# Mutations in a minibinder modelled against a CRM domain-containing protein

The target was a CRM domain-containing protein from Actinomycetota, possibly represented by a single domain. Its site combined helices and loops, with acidic residues lying beside a hydrophobic patch.

Target sequence: MALTGKQVRQLRSLAHHLNPIIHIGKFDITDALVKETEAALENRELIKCAVQDGSDLEAREAADMLAERTNADVVQVIGHRFSLYRESSRDDIEKIKLV

Starting minibinder, 94 residues: SSEEETFEEDGVTVTLRVRLKGNRITLSIAASNGFFQFLTFKAKGKPTKKDMEKLAEKAKKNAAKSLSEKTLEKIAETLIRIAVKKGLVKLNNQ

Here is the predicted structure of the unmutated complex.
């Protein structure tokens, strides 16, 4: 089910306070990075990612590909950073209550 | 503009996607054995066949532990053919 505009604004507000935990370096996007991102989404639902100096990928294009491979939604792309959201299948974490 | 091709080699199905945007060539490689890579190469100006050859060699190095040598060579050959035949890069030094 697609995120509404209100939900996207909520997630962007939450993402503002996050530090990047997924870093895209000189190897660009690999299956190992996809697995790492998937695990991060399961644990946190909303994560921030950064494209580092070693990568020539543009942030929008990295965000779109990583979101596709993880079945996540792109919440925001700013500069060399972007945020992804995916509802976790876990029930032992504090999940984000979307408005 | 982008192009996609799928082939099978040594029991592995490989899907390649190549996109040109400005001076950047992006490549997606997805293989049925779980290997995946999405990478880019930034040329100084309009990409050339030589730039595509550099991207293909980078892709082969990155996949060397995951794909057979025969499959790696087919990936490289397919990338060059796609780029040249479909006009994604110019063949201007031949």
């Amino acid at each position: 089910m697609a995120l509404t505009g209100k939900q996207v604004r909520q997630l962007r507000s939450l993402a503002h306070h996050l530090n990047p935990i997924i870093h895209i370096g000189k190897f660009d996007i690999t299956d190992a990075l996809v697995k790492e991102t998937e695990a991060a989404l399961e644990n946190r639902e909303l994560i921030k990612c950064a494209v580092q100096d070693g990568s020539d990928l543009e942030a929008r294009e990295a965000a779109d590909m990583l979101a596709e491979r993880t079945n996540a939604d792109v919440v925001q792309v700013i500069g060399h950073r972007f945020s992804l959201y995916r509802e976790s299948s876990r029930d032992d974490i504090e999940k984000i209550k979307l408005v | 503009s982008s192009e996609e091709e799928t082939f099978e080699e040594d029991g592995v199905t490989v899907t390649l996607r190549v996109r040109l945007k400005g001076n950047r060539i992006t490549l997606s490689i997805a293989a049925s054995n779980g290997f995946f890579q999405f990478l880019t190469f930034k040329a100084k100006g309009k990409p050339t066949k030589k730039d595509m050859e550099k991207l293909a060699e980078k892709a082969k190095k990155n996949a060397a532990k995951s794909l057979s040598e025969k499959t790696l060579e087919k990936i490289a050959e397919t990338l060059i053919r796609i780029a040249v035949k479909k006009g994604l890069v110019k063949l201007n030094n031949q």

All structures and outcomes described here were computed, and none was measured experimentally.

In the starting model, binder strand 4 paired with the target backbone at I29 and D31. Its side chains rested against a surface that included target I29, V34, L57 and M65. Basic binder residues formed salt bridges with target D28, E58, E61 and E68. Each variant was made from the best design so far, termed the incumbent, and compared with it.

## R24->K and F36->L

Combining R24->K in binder strand 3 with F36->L in strand 4 made the modelled interaction far weaker. R24 had hydrogen-bonded to the backbone of target D56 and formed salt bridges with E58 and E61, while F36 had lain against target D31, V34, M65 and R69. Although the mutations preserved charge and hydrophobicity, respectively, the variant could not be placed reliably on the target. Their separate effects were unresolved, and the starting design remained the incumbent.

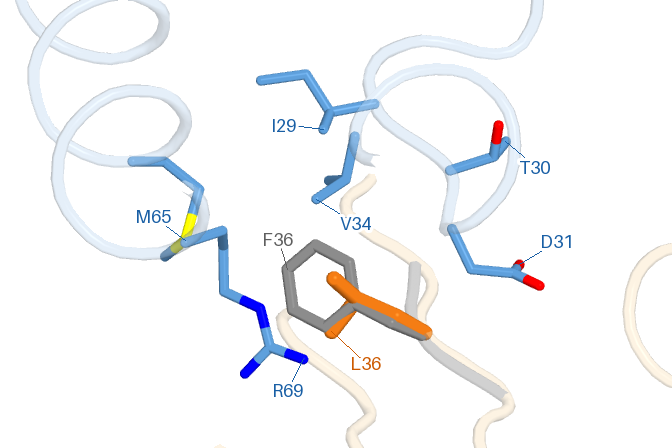
F36->L is overlaid on the earlier design's pose, with the old side chain in gray, the new one in orange and target residues including V34, M65 and R69 in blue. In every panel, a dashed line is a polar contact in that particular model; the discussion ignores those that don't recur across predictions.

## T40->Y

The strand 4 mutation T40->Y was predicted to be severely damaging. Binder T40 had sat against target D56 and L57, with its backbone hydrogen-bonded to target D28. Tyrosine gave no dependable binding arrangement and was not kept. Its large ring may have lacked room where the strand ran close to the target loop.

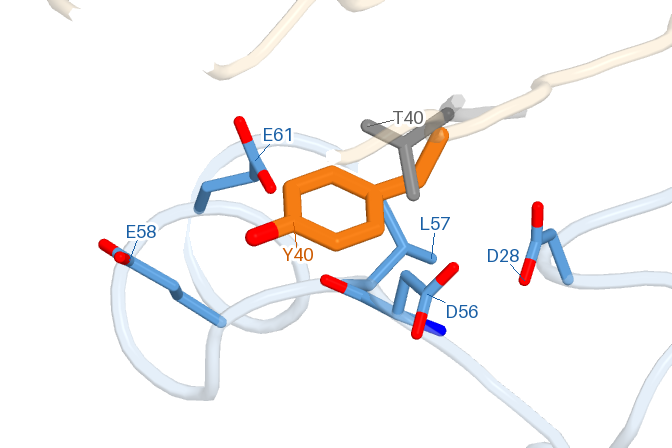
T40->Y is overlaid on the earlier design's pose beside target D28, D56 and L57.

## F36->A and F38->Y

The variant carrying F36->A and F38->Y came out far behind in the prediction and was dropped. Both binder phenylalanines had projected from the same face of strand 4, with F38 covering target I29, L57, E61 and M65. No convincing complex emerged after mutation. Removing one ring and adding a hydroxyl to the other plausibly disrupted hydrophobic burial, but the pair did not isolate either effect.

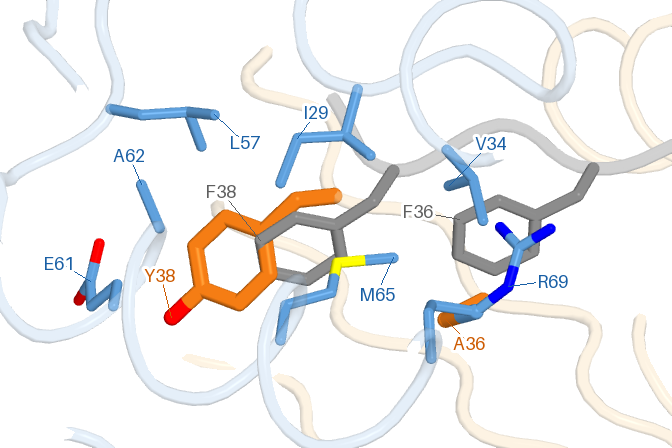
F36->A and F38->Y are shown with target I29, V34, L57, E61, M65 and R69.

## F36->L

On its own, F36->L greatly weakened the modelled interaction and was rejected. The binder lost the well-defined placement in which F36 had met target V34, M65 and R69. Leucine is hydrophobic, but its smaller, branched side chain probably could not replace the broad ring surface. This mutation was sufficient to account for the earlier result with R24->K, leaving the effect of that lysine unknown.

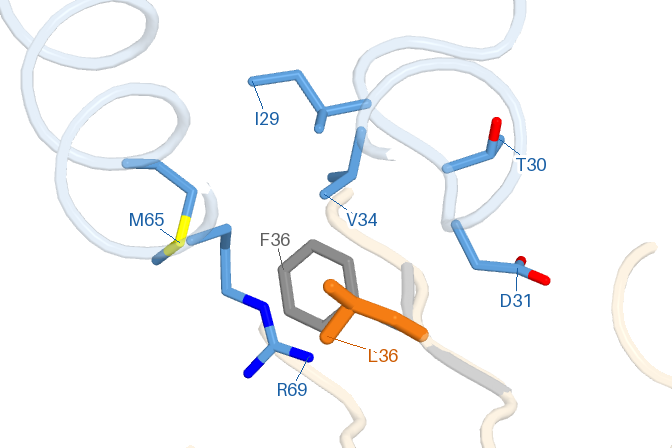
F36->L is superimposed on the earlier design's pose near target D31, V34, M65 and R69.

## R24->D

Reversing the charge through R24->D put the variant far behind in the prediction. Binder R24 had reached target E58, E61 and the D56 backbone, whereas the aspartate variant had no reliable docking geometry. A short, negative side chain would be expected to lose those interactions and repel the acidic patch. Arginine was retained.

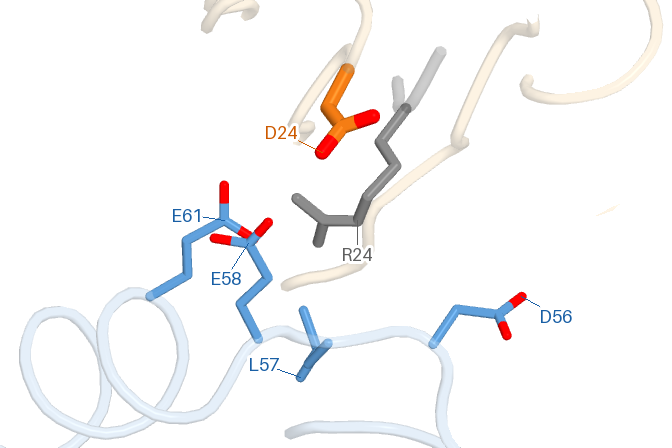
R24->D is shown beside target D56, L57, E58 and E61.

## A30->M

The strand 3 mutation A30->M was predicted to be damaging and was not carried forward. Alanine and methionine both only grazed target R69, so the extra length added little contact. Elsewhere, binder F36 gained a backbone hydrogen bond to target D31, and binder K21 lost its salt bridge with target E58. These opposing changes did not clearly explain the decline.

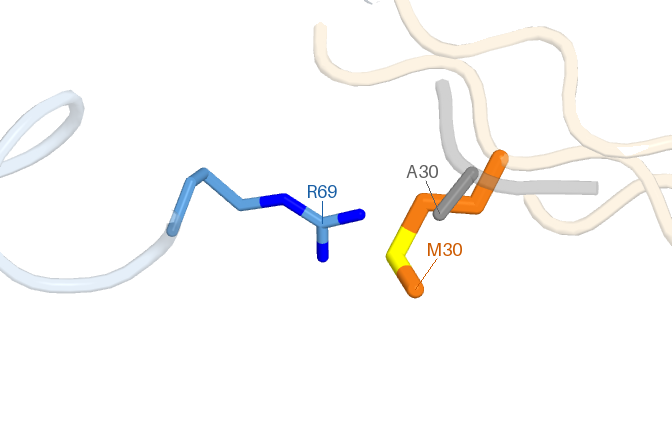
A30->M is shown with target R69.

## T40->A

With T40->A, the modelled interaction became stronger, and this variant became the incumbent. Binder A40 kept the backbone hydrogen bond to target D28 and still nestled against D56 and L57. Nearby, binder K42 gained a backbone hydrogen bond to target D56. The smaller side chain may have let the strand settle more closely against the loop, consistent with the poor result for tyrosine.

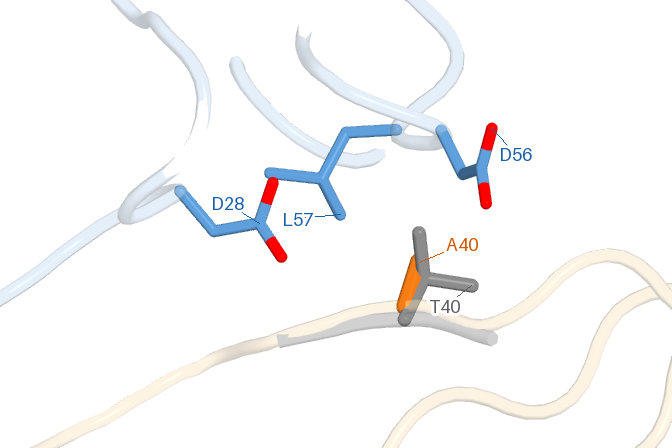
T40->A is shown with target D28, D56 and L57.

## F36->Q

Introducing F36->Q was predicted to be highly damaging. In the incumbent, binder F36 paired with the backbone of target D31 and laid its ring against V34, M65 and R69. The glutamine variant could not be positioned with confidence and was discarded. A flexible polar amide was presumably a poor match for the valine and methionine surface.

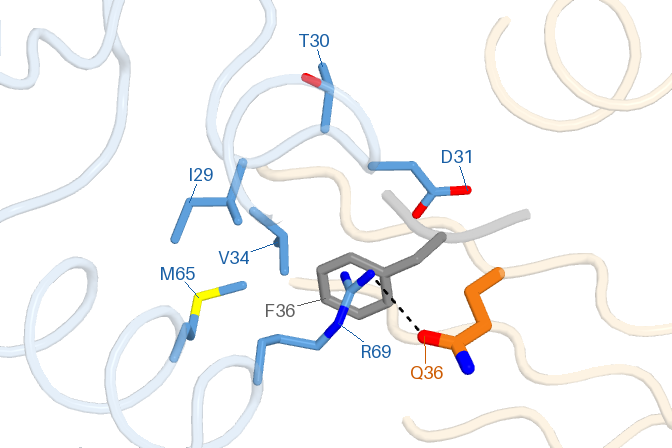
F36->Q is shown among target I29, D31, V34, M65 and R69.

## F36->L in the A40 background

Repeated on the incumbent carrying A40, F36->L came out far behind in the prediction. The ring contacts with target V34, M65 and R69 again gave way to an uncertain placement. The benefit at binder position 40 evidently did not compensate for the loss of phenylalanine, and the incumbent stood.

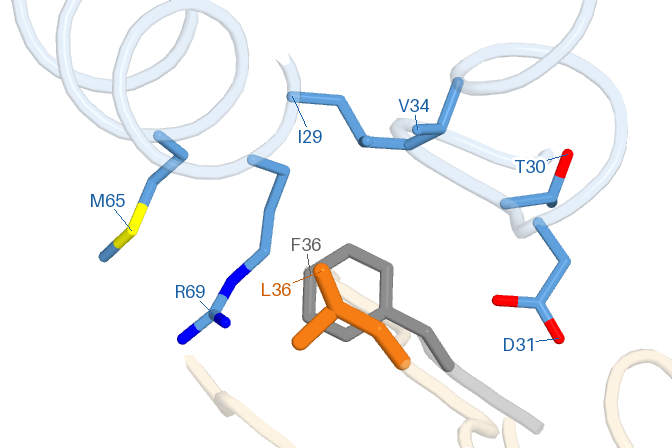
F36->L is shown next to target D31, V34, M65 and R69.

## F35->T

The strand 4 mutation F35->T was predicted to be advantageous and joined A40 in the incumbent. Both side chains made only glancing contact with target D31. However, the neighbouring binder residue F36 gained packing against target I29 and a further backbone hydrogen bond to D31. Threonine suits β-strands, so the benefit may have arisen indirectly, through better positioning of F36.

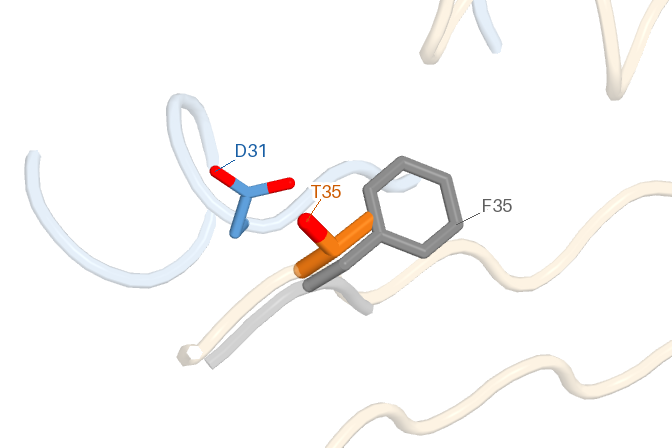
F35->T is shown beside target D31.

## R24->M

After R24->M, the modelled interaction was much weaker, and the incumbent was unchanged. Binder R24 had engaged target E58, E61 and the D56 backbone, but methionine yielded no trustworthy complex. Methionine offers a long, flexible side chain with neither a charge nor a hydrogen-bond donor. Together with the aspartate result, this suggested that the position depended on arginine's polar end group.

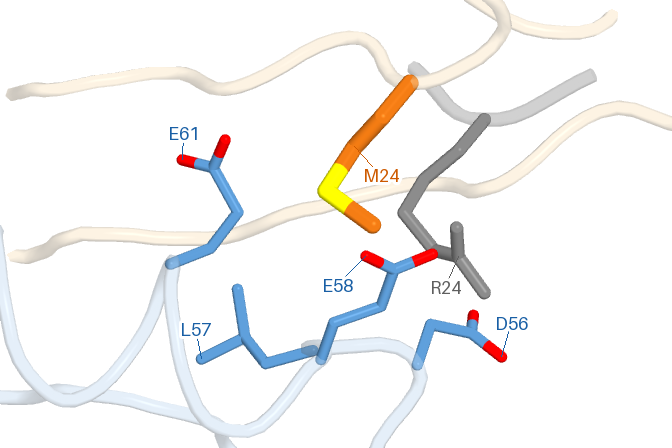
R24->M is shown with target D56, L57, E58 and E61.

## L27->A and F41->R

Pairing L27->A in strand 3 with F41->R in strand 4 brought the variant out ahead in the prediction, and both mutations were carried forward. Binder position 27 had no persistent target contact before or after, and position 41 only brushed target D56 in either form. The contacts therefore did not explain the gain. Added positive charge near an acidic loop or an adjustment within the binder's sheet might have helped, but neither mutation could be credited individually.

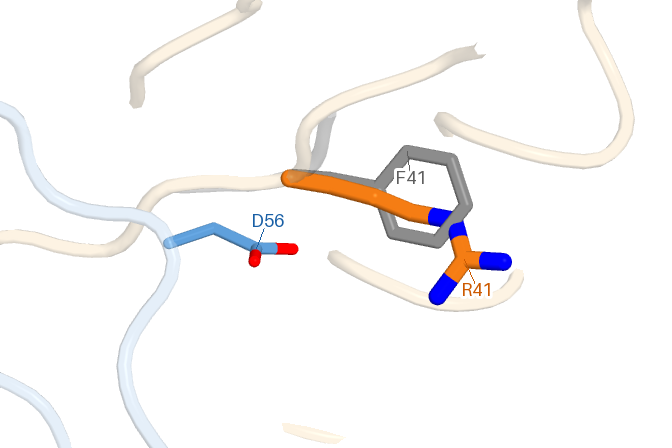
F41->R is shown near target D56.

## F38->Y

As a single mutation, F38->Y was predicted to be tolerated, leaving the variant about level with the incumbent. Tyrosine preserved the backbone pairing with target I29 and the packing against I29, L57 and M65. Its contact with target E61 lapsed, while binder N62 gained packing against target F27. Either aromatic ring appeared adequate in this background, and the incumbent kept F38.

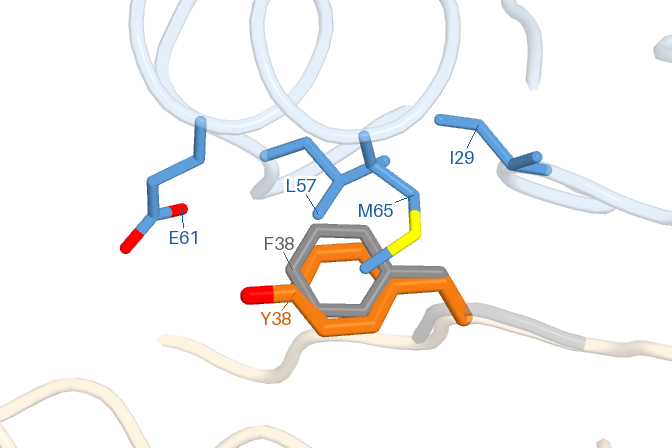
F38->Y is shown among target I29, L57, E61 and M65.

## T26->Y and A40->N

Together, T26->Y and A40->N weakened the modelled interaction, and neither was kept. On binder strand 3, T26 had scarcely reached target E61, whereas Y26 lay against L57 and E61 and hydrogen-bonded to E58. Binder N40 retained alanine's contacts and added a hydrogen bond to the target L57 backbone. New salt bridges linked binder R19 to target E61, and binder K21 to target E58 and E61.

However, binder K42 lost the backbone hydrogen bond to target D56 that had appeared with A40. The larger side chains may have shifted the strand, or the new polar contacts may not have repaid the cost of displacing water. The responsible mutation was not isolated.

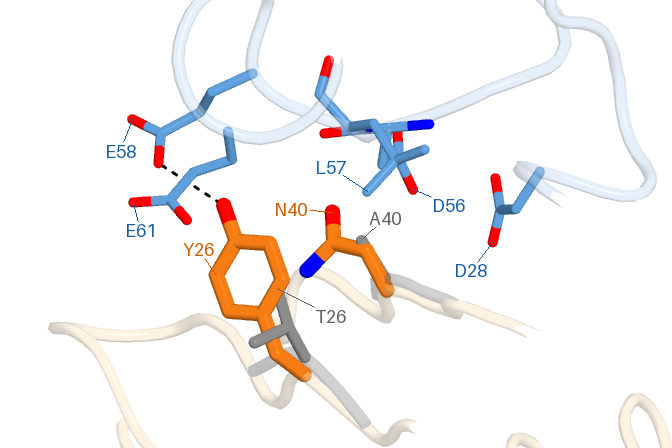
T26->Y and A40->N are shown with target D28, D56, L57, E58 and E61.

## F36->H

The F36->H variant fell far behind in the prediction and was set aside. Histidine kept a backbone hydrogen bond to target D31 and contact with R69, but lost the backbone-to-backbone pairing with D31 and the packing against I29, D31, V34 and M65. Binder N62 gained contact with target T30. Aromaticity alone seemed insufficient when the ring was smaller and more polar.

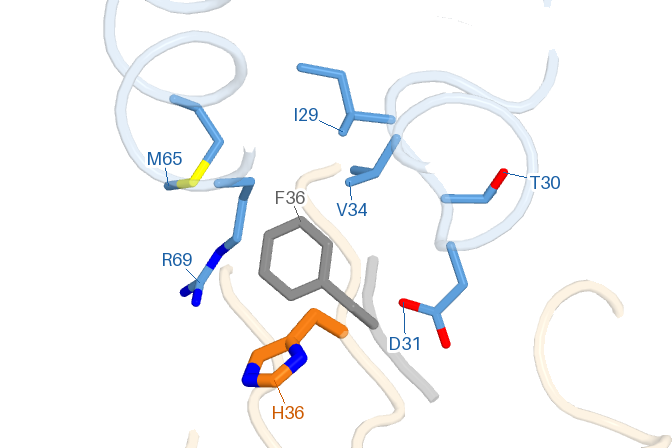
F36->H is shown with target I29, T30, D31, V34, M65 and R69.

## F36->A

Truncation by F36->A was predicted to be damaging, so phenylalanine stayed. Binder A36 maintained backbone pairing with target D31 but lost all the ring's packing, while binder N62 again picked up contact with target T30. The setback was smaller than with histidine, perhaps because alanine left the strand pairing intact. Side-chain size alone therefore did not account for the results at this position.

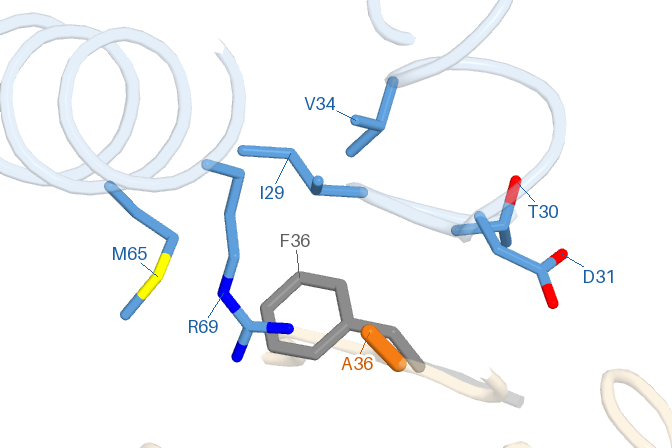
F36->A is shown beside target I29, D31, V34, M65 and R69.

## N62->K

In binder helix 1, N62->K made the modelled interaction weaker and was not adopted. N62 had hydrogen-bonded to the backbone of target F27, whereas lysine instead rested against F27 and T30. The short amide probably supplied a directional interaction that contact from a long, flexible side chain could not replace.

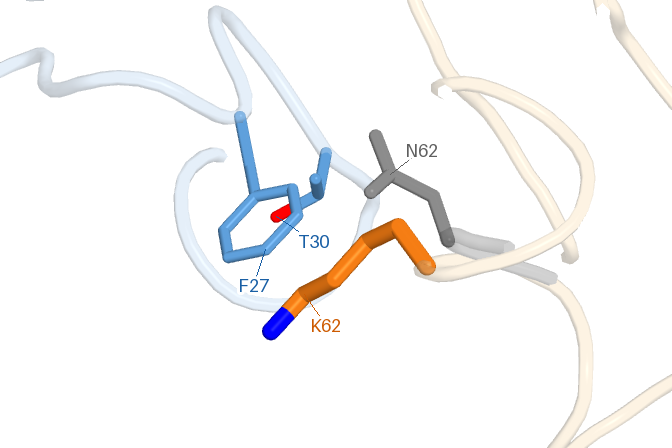
N62->K is shown with target F27 and T30.

## The best design and the target's preferences

The best design carried L27->A, F35->T, T40->A and F41->R, and came out far ahead of the starting design in the prediction.

Final sequence: SSEEETFEEDGVTVTLRVRLKGNRITASIAASNGTFQFLARKAKGKPTKKDMEKLAEKAKKNAAKSLSEKTLEKIAETLIRIAVKKGLVKLNNQ

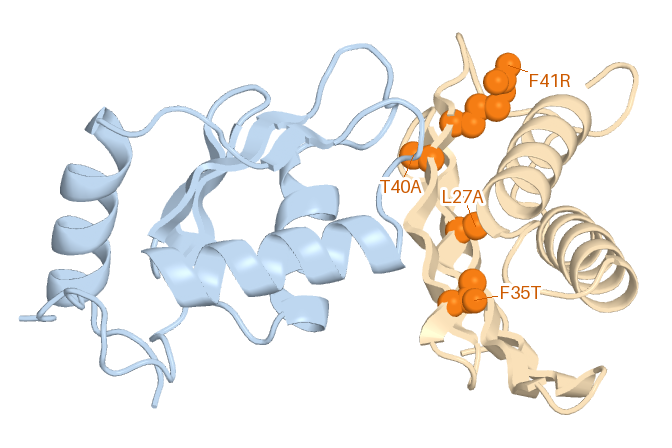
The whole final complex is shown with the target in pale blue, the binder in pale orange and the side chains that differ from the start as orange spheres.

The predictions favored a binder strand paired with the target backbone at I29 and D31, presenting aromatic rings to the hydrophobic patch. Binder position 36 did best with phenylalanine, against target I29, V34, M65 and R69, while position 38 accepted phenylalanine or tyrosine. Alanine was preferred at position 40, where it accompanied a backbone hydrogen bond from binder K42 to target D56. Threonine at position 35 and the A27 and R41 combination were also favored, despite little direct contact.

Around this strand, the models favored basic residues and hydrogen-bond donors facing the target loops. In the final complex, binder R24 hydrogen-bonded to the target D56 backbone and lay against E58, and binder N62 engaged the target F27 backbone. Binder L39 touched target D28, while binder K58 formed a salt bridge with D28 and a hydrogen bond to the target K26 backbone, although neither position was varied.

The predictions argued against leucine, glutamine, histidine or alanine at binder position 36, aspartate or methionine at 24, methionine at 30, a bulky ring at 40 and lysine at 62. Overall, they favored preserving ring packing and backbone hydrogen bonds over simply adding contacts.